User: What is the target, and where does the binder sit?

Advisor: The target is the arginine repressor of Bifidobacterium longum. The binder, a nanobody, sits against a patch of helices and neighbouring loops, with a little strand. All structures and binding changes here are computed predictions, not observations.

User: Here is the target: MSETGPSLQRPATRAARLSAIEQALATHIITSQSQLSKILIDEGIAVTQATLSRDLDEMHAVKTRLKDGTVAYAVGRSVVASEGEDVGERGEAQMSRVLNGLVTSVAAAGNLVVVHTPSGAAQYVASVIDKQPIEGVLGTIAGDDTVMVICTNDDTAVSRSDWLLSLASK

And the starting nanobody: EVQLVESGGGLVQPGGSLRLSCAASGFTLSFYTTSWVRQAPGKGLEWIGRIDFDGNTDYNPSLQSLVTISRDNSKNTLYLQMNSLRAEDTATYYCARRSVFSGVIDYWGQGTTVTVSS

This is the structural model for those sequences.
Amino acid sequence: MSETGPSLQRPATRAARLSAIEQALATHIITSQSQLSKILIDEGIAVTQATLSRDLDEMHAVKTRLKDGTVAYAVGRSVVASEGEDVGERGEAQMSRVLNGLVTSVAAAGNLVVVHTPSGAAQYVASVIDKQPIEGVLGTIAGDDTVMVICTNDDTAVSRSDWLLSLASK
Amino acid sequence: EVQLVESGGGLVQPGGSLRLSCAASGFTLSFYTTSWVRQAPGKGLEWIGRIDFDGNTDYNPSLQSLVTISRDNSKNTLYLQMNSLRAEDTATYYCARRSVFSGVIDYWGQGTTVTVSS
């Protein structure tokens, strides 16, 4: 019912569907196939429960107990990571170290977050931001000293601007 | 340090209502998608719902008419309002924060126990 703004469109192929499932498992806590189906529909991928069950089997998805006690679907990288440090926490800490040294200002403008860097650093900062999917961020474009972070809507841009600033201020 | 502390559990009669709280510290709650999850005795985890970083909510369809998730950013606190409680709602209730990157819960509360009994 509610509109969440534009999202990335995917071709209607098996490869795109499996990529979307893997990304959904990496970005959500999913404890049932029904939940997964709803997320996929929101991303424009309609699958039957039977197709989804076969996809999860082919991906070797398992319900696994995470470090924090959650039992959720996991595949590949997430299964391995459950034995060590949380990938998400590691990603924020790594990003914070880079941003702290290189971000000189952050501002939201419409659905965009404008990030300034020293001359020549923008592409590196953008690559760090792009390294893992960030909820609400579609991608980035870098110039020489400016990164434009493209968000799904204006409210998201304000939230992600504040978040990026908080990481850079550490 | 990042912490989530649930409160407001207890004994309640069937048909009653209860509001659970989850106080967050060490991070700004509104930057993250957060969830409520419950575990009845001897059962697995059941997802109740979430509130996204931008304020949108999504609920388990089987619970949607009985629960409401809200957030007070000035108090850095997440809430779960439950109505028309039944014995089957007896469980430990957890709040959880999701990483913006990995899609896994990176922090989990200790839980608060709700007992629905006549």
């Amino acid at each position: 019912m509610s509109e969440t703004g534009p999202s990335l469109q995917r071709p209607a192929t098996r490869a795109a569907r499996l990529s979307a499932i893997e990304q959904a498992l990496a970005t959500h806590i999913i404890t049932s196939q029904s939940q997964l189906s709803k997320i996929l529909i929101d991303e424009g991928i309609a699958v039957t429960q039977a197709t989804l069950s076969r996809d999860l089997d082919e991906m070797h998805a398992v319900k696994t107990r995470l470090k924090d006690g959650t039992v959720a679907y996991a595949v590949g990288r997430s299964v391995v990571a459950s034995e060590g440090e949380d990938v998400g926490e590691r990603g924020e800490a790594q990003m914070s170290r880079v941003l702290n040294g290189l971000v000189t200002s952050v501002a939201a403008a419409g659905n965009l977050v404008v990030v300034h860097t020293p001359s020549g650093a923008a592409q590196y900062v953008a690559s760090v931001i792009d390294k893992q999917p960030i909820e609400g961020v579609l991608g980035t474009i870098a110039g020489d000293d400016t990164v434009m972070v493209i968000c799904t809507n204006d409210d998201t841009a304000v939230s992600r601007s504040d978040w990026l600033l908080s990481l850079a201020s550490k | 340090e990042v912490q989530l502390v649930e409160s407001g559990g207890g004994l309640v009669q069937p048909g009653g209502s209860l509001r659970l709280s989850c106080a967050a510290s060490g991070f700004t709650l509104s930057f993250y998608t957060t969830s409520w999850v419950r575990q009845a005795p001897g059962k697995g985890l059941e997802w109740i719902g979430r509130i996204d970083f931008d304020g949108n909510t999504d609920y388990n369809p089987s619970l949607q008419s009985l629960v409401t998730i809200s957030r007070d950013n000035s108090k850095n606190t997440l809430y779960l309002q439950m109505n028309s409680l039944r014995a089957e709602d007896t469980a430990t209730y957890y709040c959880a924060r999701r990483s913006v990157f990995s899609g896994v819960i990176d922090y989990w509360g200790q839980g608060t126990t709700v007992t629905v009994s006549s």

Numbering is sequential along each chain, and each round changes the parent sequence, the best nanobody so far. In CDR2, D54 grazes target T156. Does D54->E sacrifice binding strength?

Advisor: No, predicted strength is preserved. The pose shifts, and glutamate reaches target T4 and hydrogen-bonds to T152, N153 and T156, without evident benefit. The parent sequence stays.

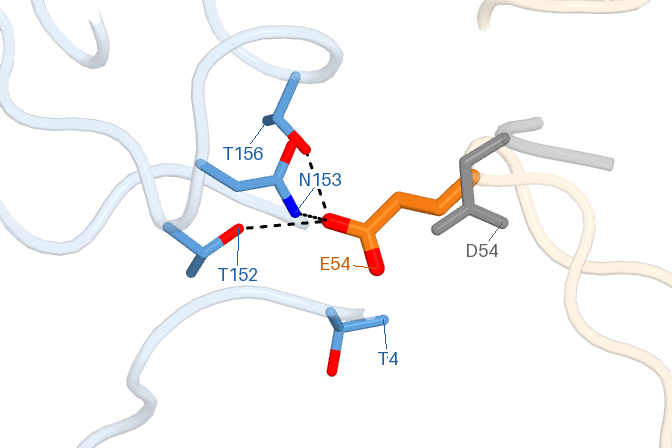
D54->E, with the old side chain gray, the new one orange, and target T4, T152, N153 and T156 blue. Only one of the repeated predictions is pictured each time, with dashes for its possible hydrogen bonds; a bond that most other predictions lack is treated as absent in the text.

User: D52 in CDR2 lies near target E135, also negative. Which direction does binding move with D52->Y?

Advisor: Upward, in the prediction, so Y52 enters the parent sequence. The pose shifts and tyrosine only brushes E135, suggesting that the gain comes from relieving repulsion.

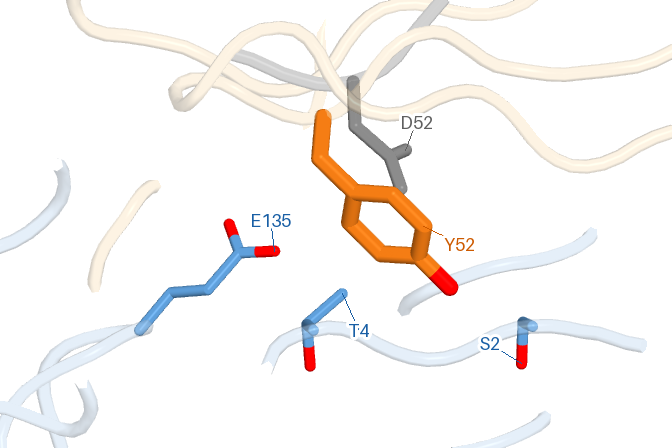
D52->Y with target S2, T4 and E135.

User: V100 in CDR3 rests on target R160 and W163 and shares a backbone hydrogen bond with E135. Would V100->P be expected to raise or lower binding?

Advisor: Lower it, most likely. Proline keeps the hydrogen bond but loses the packing as the pose shifts, perhaps because its ring constrains the loop.

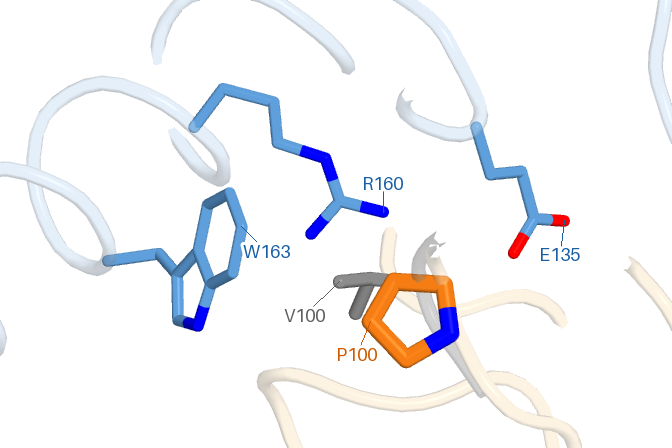
V100->P, old binder overlaid on the new pose, with target E135, R160 and W163.

User: Y52 skims target E135, and CDR3's S102 skims target A26. Would Y52->D with S102->N be worth keeping?

Advisor: No, predicted binding declines, and no reliable pose emerges. Restored repulsion may contribute, but this round cannot separate the two changes.

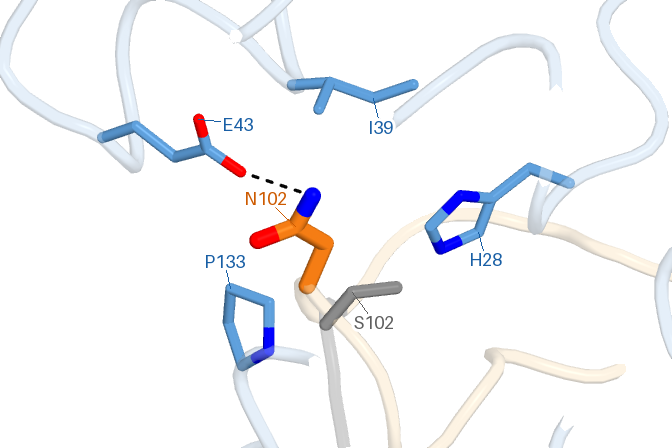
S102->N, old binder overlaid on the new pose, with target H28, I39, E43 and P133.

User: F101 in CDR3 nestles among target G91, E92, M95, Q132, I134 and W163. Does F101->L sacrifice binding strength?

Advisor: Yes, predicted strength drops. Leucine meets the same residues, but probably fills this partly hydrophobic pocket less well than a flat ring.

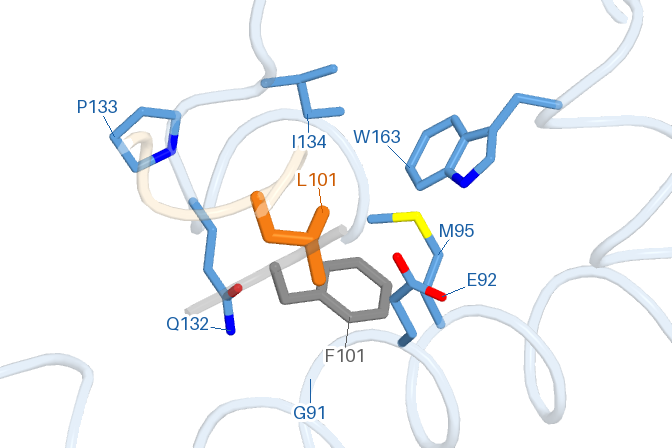
F101->L with target E92, M95, I134 and W163.

User: F53 in CDR2 lies against target E135, G136, T156, S159 and R160. Which direction does binding move with F53->Q?

Advisor: Downward, as modelled. The nanobody adopts a different pose, with glutamine hydrogen-bonding to T156. That bond apparently cannot replace the ring's broad packing.

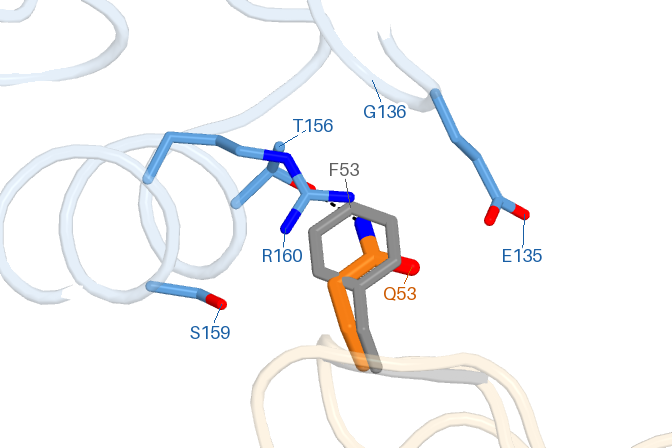
F53->Q, old binder overlaid on the new pose, with target E135, T156, S159 and R160.

User: R98 in CDR3 contacts target A26 and T27 and forms a salt bridge with E135. Would R98->S be expected to raise or lower binding?

Advisor: Raise it slightly, most likely, and S98 joins the parent sequence. Serine makes no lasting contact, while the pose shifts and framework L45 meets target D68. The contacts do not clearly explain the gain.

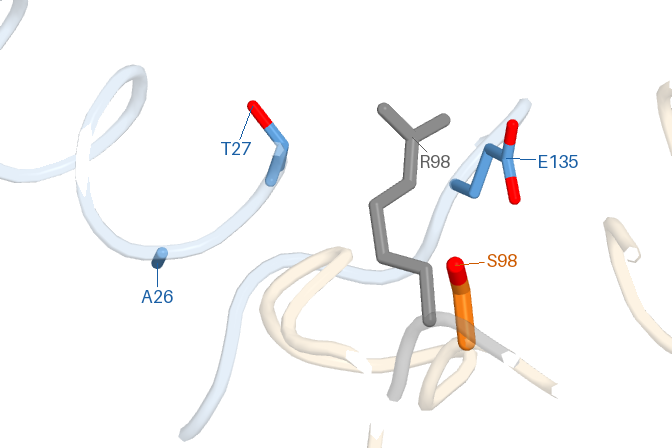
R98->S with target A26, T27 and E135.

User: F31 in CDR1 leans on target D162 and W163, and its backbone hydrogen-bonds to R160. Would F31->Q be worth keeping?

Advisor: No, predicted binding declines sharply. Glutamine retains the backbone bond and the W163 contact but loses D162. A flexible polar side chain probably covers this helix surface less well than an aromatic ring.

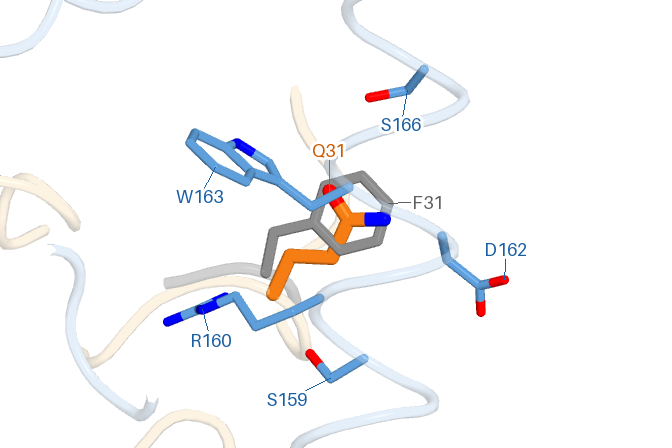
F31->Q with target R160, D162 and W163.

User: V100 now touches target W163 and keeps its backbone bond to E135. Does V100->I sacrifice binding strength?

Advisor: No, computed strength holds. Isoleucine adds contacts with target I134 and R160, but valine seems to supply enough packing already, and it stays.

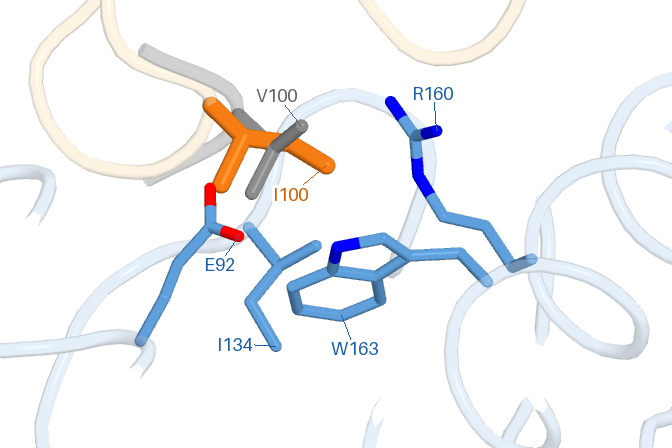
V100->I with target E92, I134, R160 and W163.

User: S102 only grazes target A26 and T27. Which direction does binding move with S102->I?

Advisor: Nowhere; the prediction stays flat. Isoleucine settles against target A26 and R77, while binder F53 loses target S159, possibly offsetting that. Serine stays.

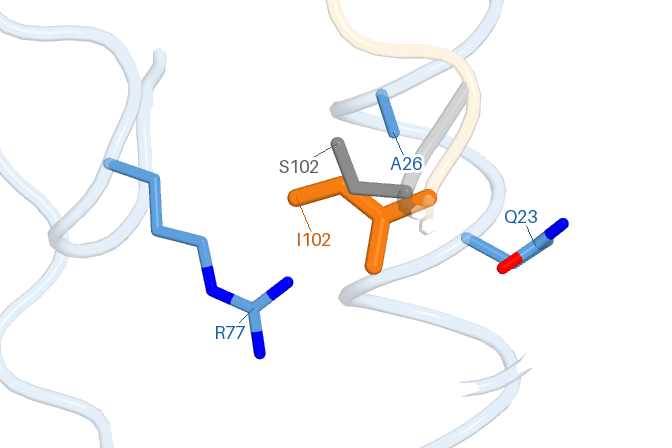
S102->I with target Q23, A26 and R77.

User: Y107 in CDR3 lightly touches target D86 and E89. Would Y107->H be expected to raise or lower binding?

Advisor: Neither; predicted binding is about the same, so tyrosine stays. Histidine contacts target E85 and hydrogen-bonds to E89, which may merely replace bonds to water.

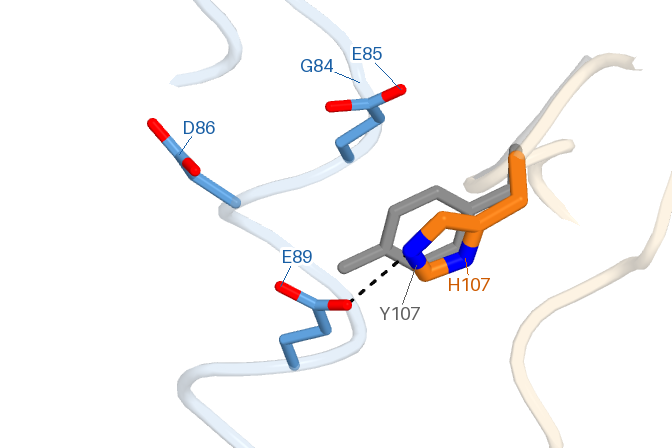
Y107->H with target E85, D86 and E89.

User: In CDR3, V104 shares a backbone hydrogen bond with target A26, and D106 sits against the like-charged target D86. Would V104->G with D106->G be worth keeping?

Advisor: No, predicted binding falls steeply, with no trustworthy pose. Two glycines may make the loop too flexible, though neither can be blamed individually.

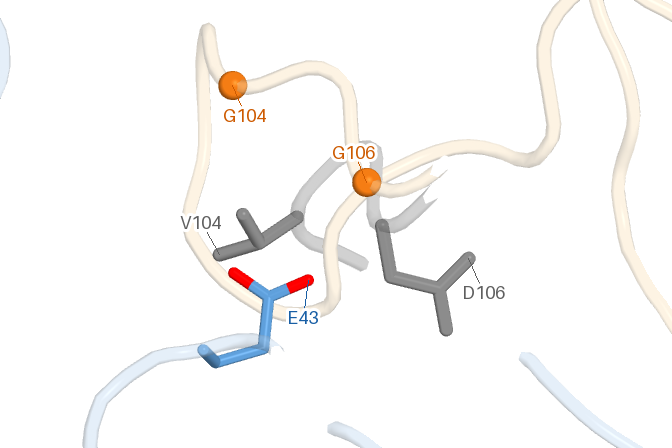
V104->G and D106->G, old binder overlaid on the new pose, with target E43.

User: Y32 in CDR1 touches and hydrogen-bonds to target E92, while F101 occupies its pocket by target M95 and W163. Does Y32->I with F101->H sacrifice binding strength?

Advisor: Yes, the predicted loss is large, and the pose is too uncertain to read. Isoleucine lacks tyrosine's hydroxyl and histidine is more polar than phenylalanine, so either or both could be responsible.

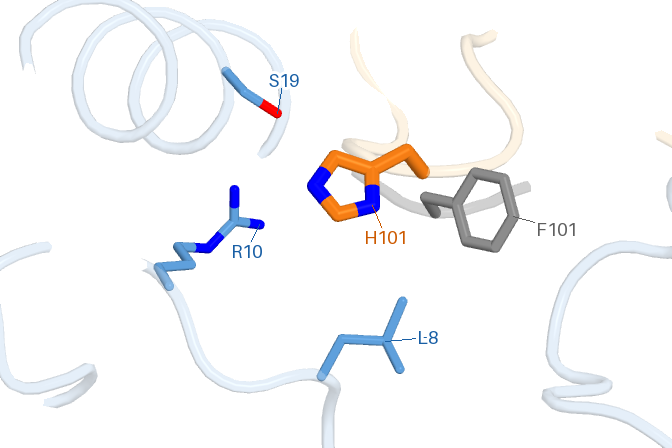
F101->H, old binder overlaid on the new pose, with target L8, R10 and S19.

User: With S98 in the parent sequence, F101 touches its usual pocket plus target G88. Which direction does binding move with F101->L here?

Advisor: Downward again, by prediction. Leucine loses target G88 and Q132, which supports the idea that this pocket prefers the larger ring.

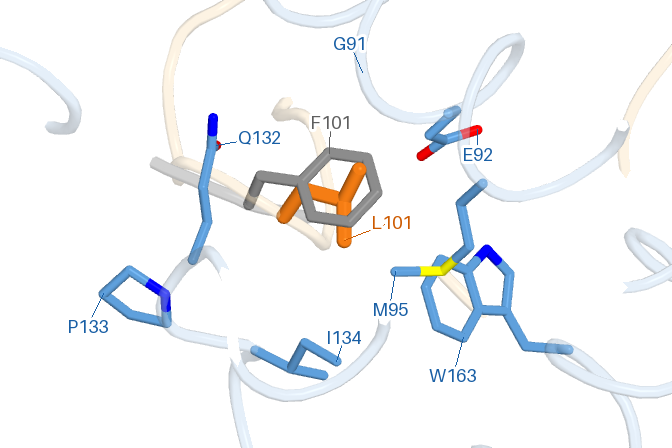
F101->L with target G91, M95, Q132 and W163.

User: Y52 and D54 make only glancing contact with target E135 and T156, respectively. Would Y52->K with D54->E be expected to raise or lower binding?

Advisor: Raise it slightly, most likely, and both enter the parent sequence. K52 brushes target T4 and E135, while E54 rests on target D155. Binder F31 also gains target S166, and binder V100 gains target I134. Lysine may suit the acidic neighbourhood, but D54->E was neutral alone only on an earlier parent sequence, so neither gets sole credit.

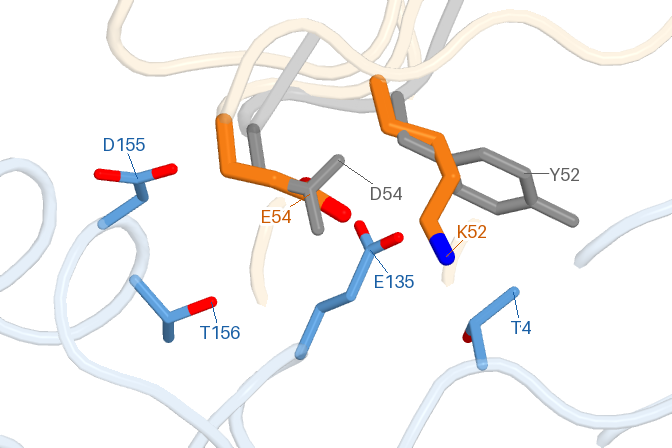
Y52->K and D54->E with target T4, E135, D155 and T156.

User: S102 now has no stable target contact. Would S102->I be worth keeping on this parent sequence?

Advisor: No, predicted binding declines. Isoleucine contacts target Q23, P133, I134 and E135 and forms a backbone bond with P133. However, binder F31 loses target S166, and framework Q39 loses target D68. Since this change was neutral earlier, its cost probably depends on which contacts it displaces.

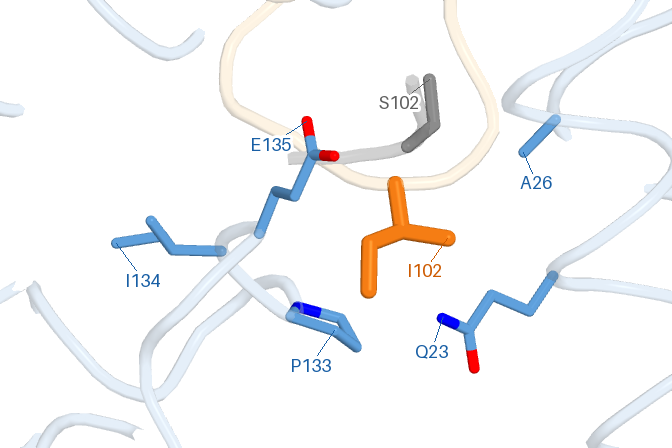
S102->I with target Q23, P133, I134 and E135.

User: Which design ranks best overall?

Advisor: The one carrying D52->K, D54->E and R98->S. It is predicted to bind far better than the start, with moderate confidence in its interface.

Its sequence is: EVQLVESGGGLVQPGGSLRLSCAASGFTLSFYTTSWVRQAPGKGLEWIGRIKFEGNTDYNPSLQSLVTISRDNSKNTLYLQMNSLRAEDTATYYCARSSVFSGVIDYWGQGTTVTVSS

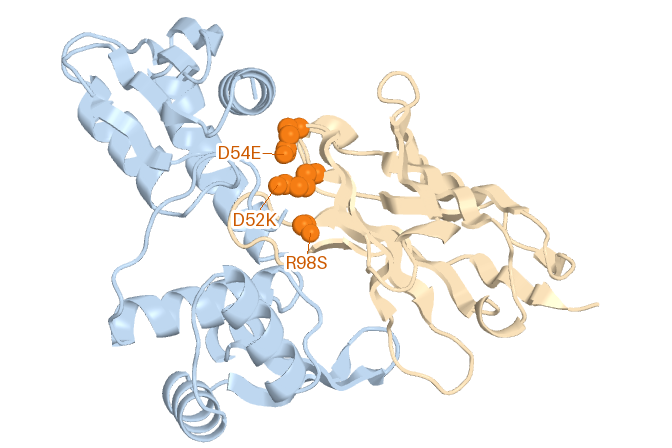
The final complex, target pale blue and binder pale orange, with side chains that differ from the start as orange spheres.

User: What does this target want from a binder?

Advisor: The predictions favor three aromatic anchors: F31 against target D162 and W163, F53 across target E135, T156, S159 and R160, and F101 in the pocket by target M95, I134 and W163. Binder position 100 suits valine or isoleucine, packed against target W163. Binder Y32 and T33 hydrogen-bond to target E92 and E135, respectively, though neither is changed alone.

Near target E135, they favor tyrosine or lysine over aspartate at binder position 52, and serine slightly over arginine at 98. They disfavor glutamine at 31 or 53, leucine at 101, proline at 100, and paired glycines at 104 and 106. Extra contacts at 102 or 107 bring no predicted gain, and bulk at 102 can be a liability.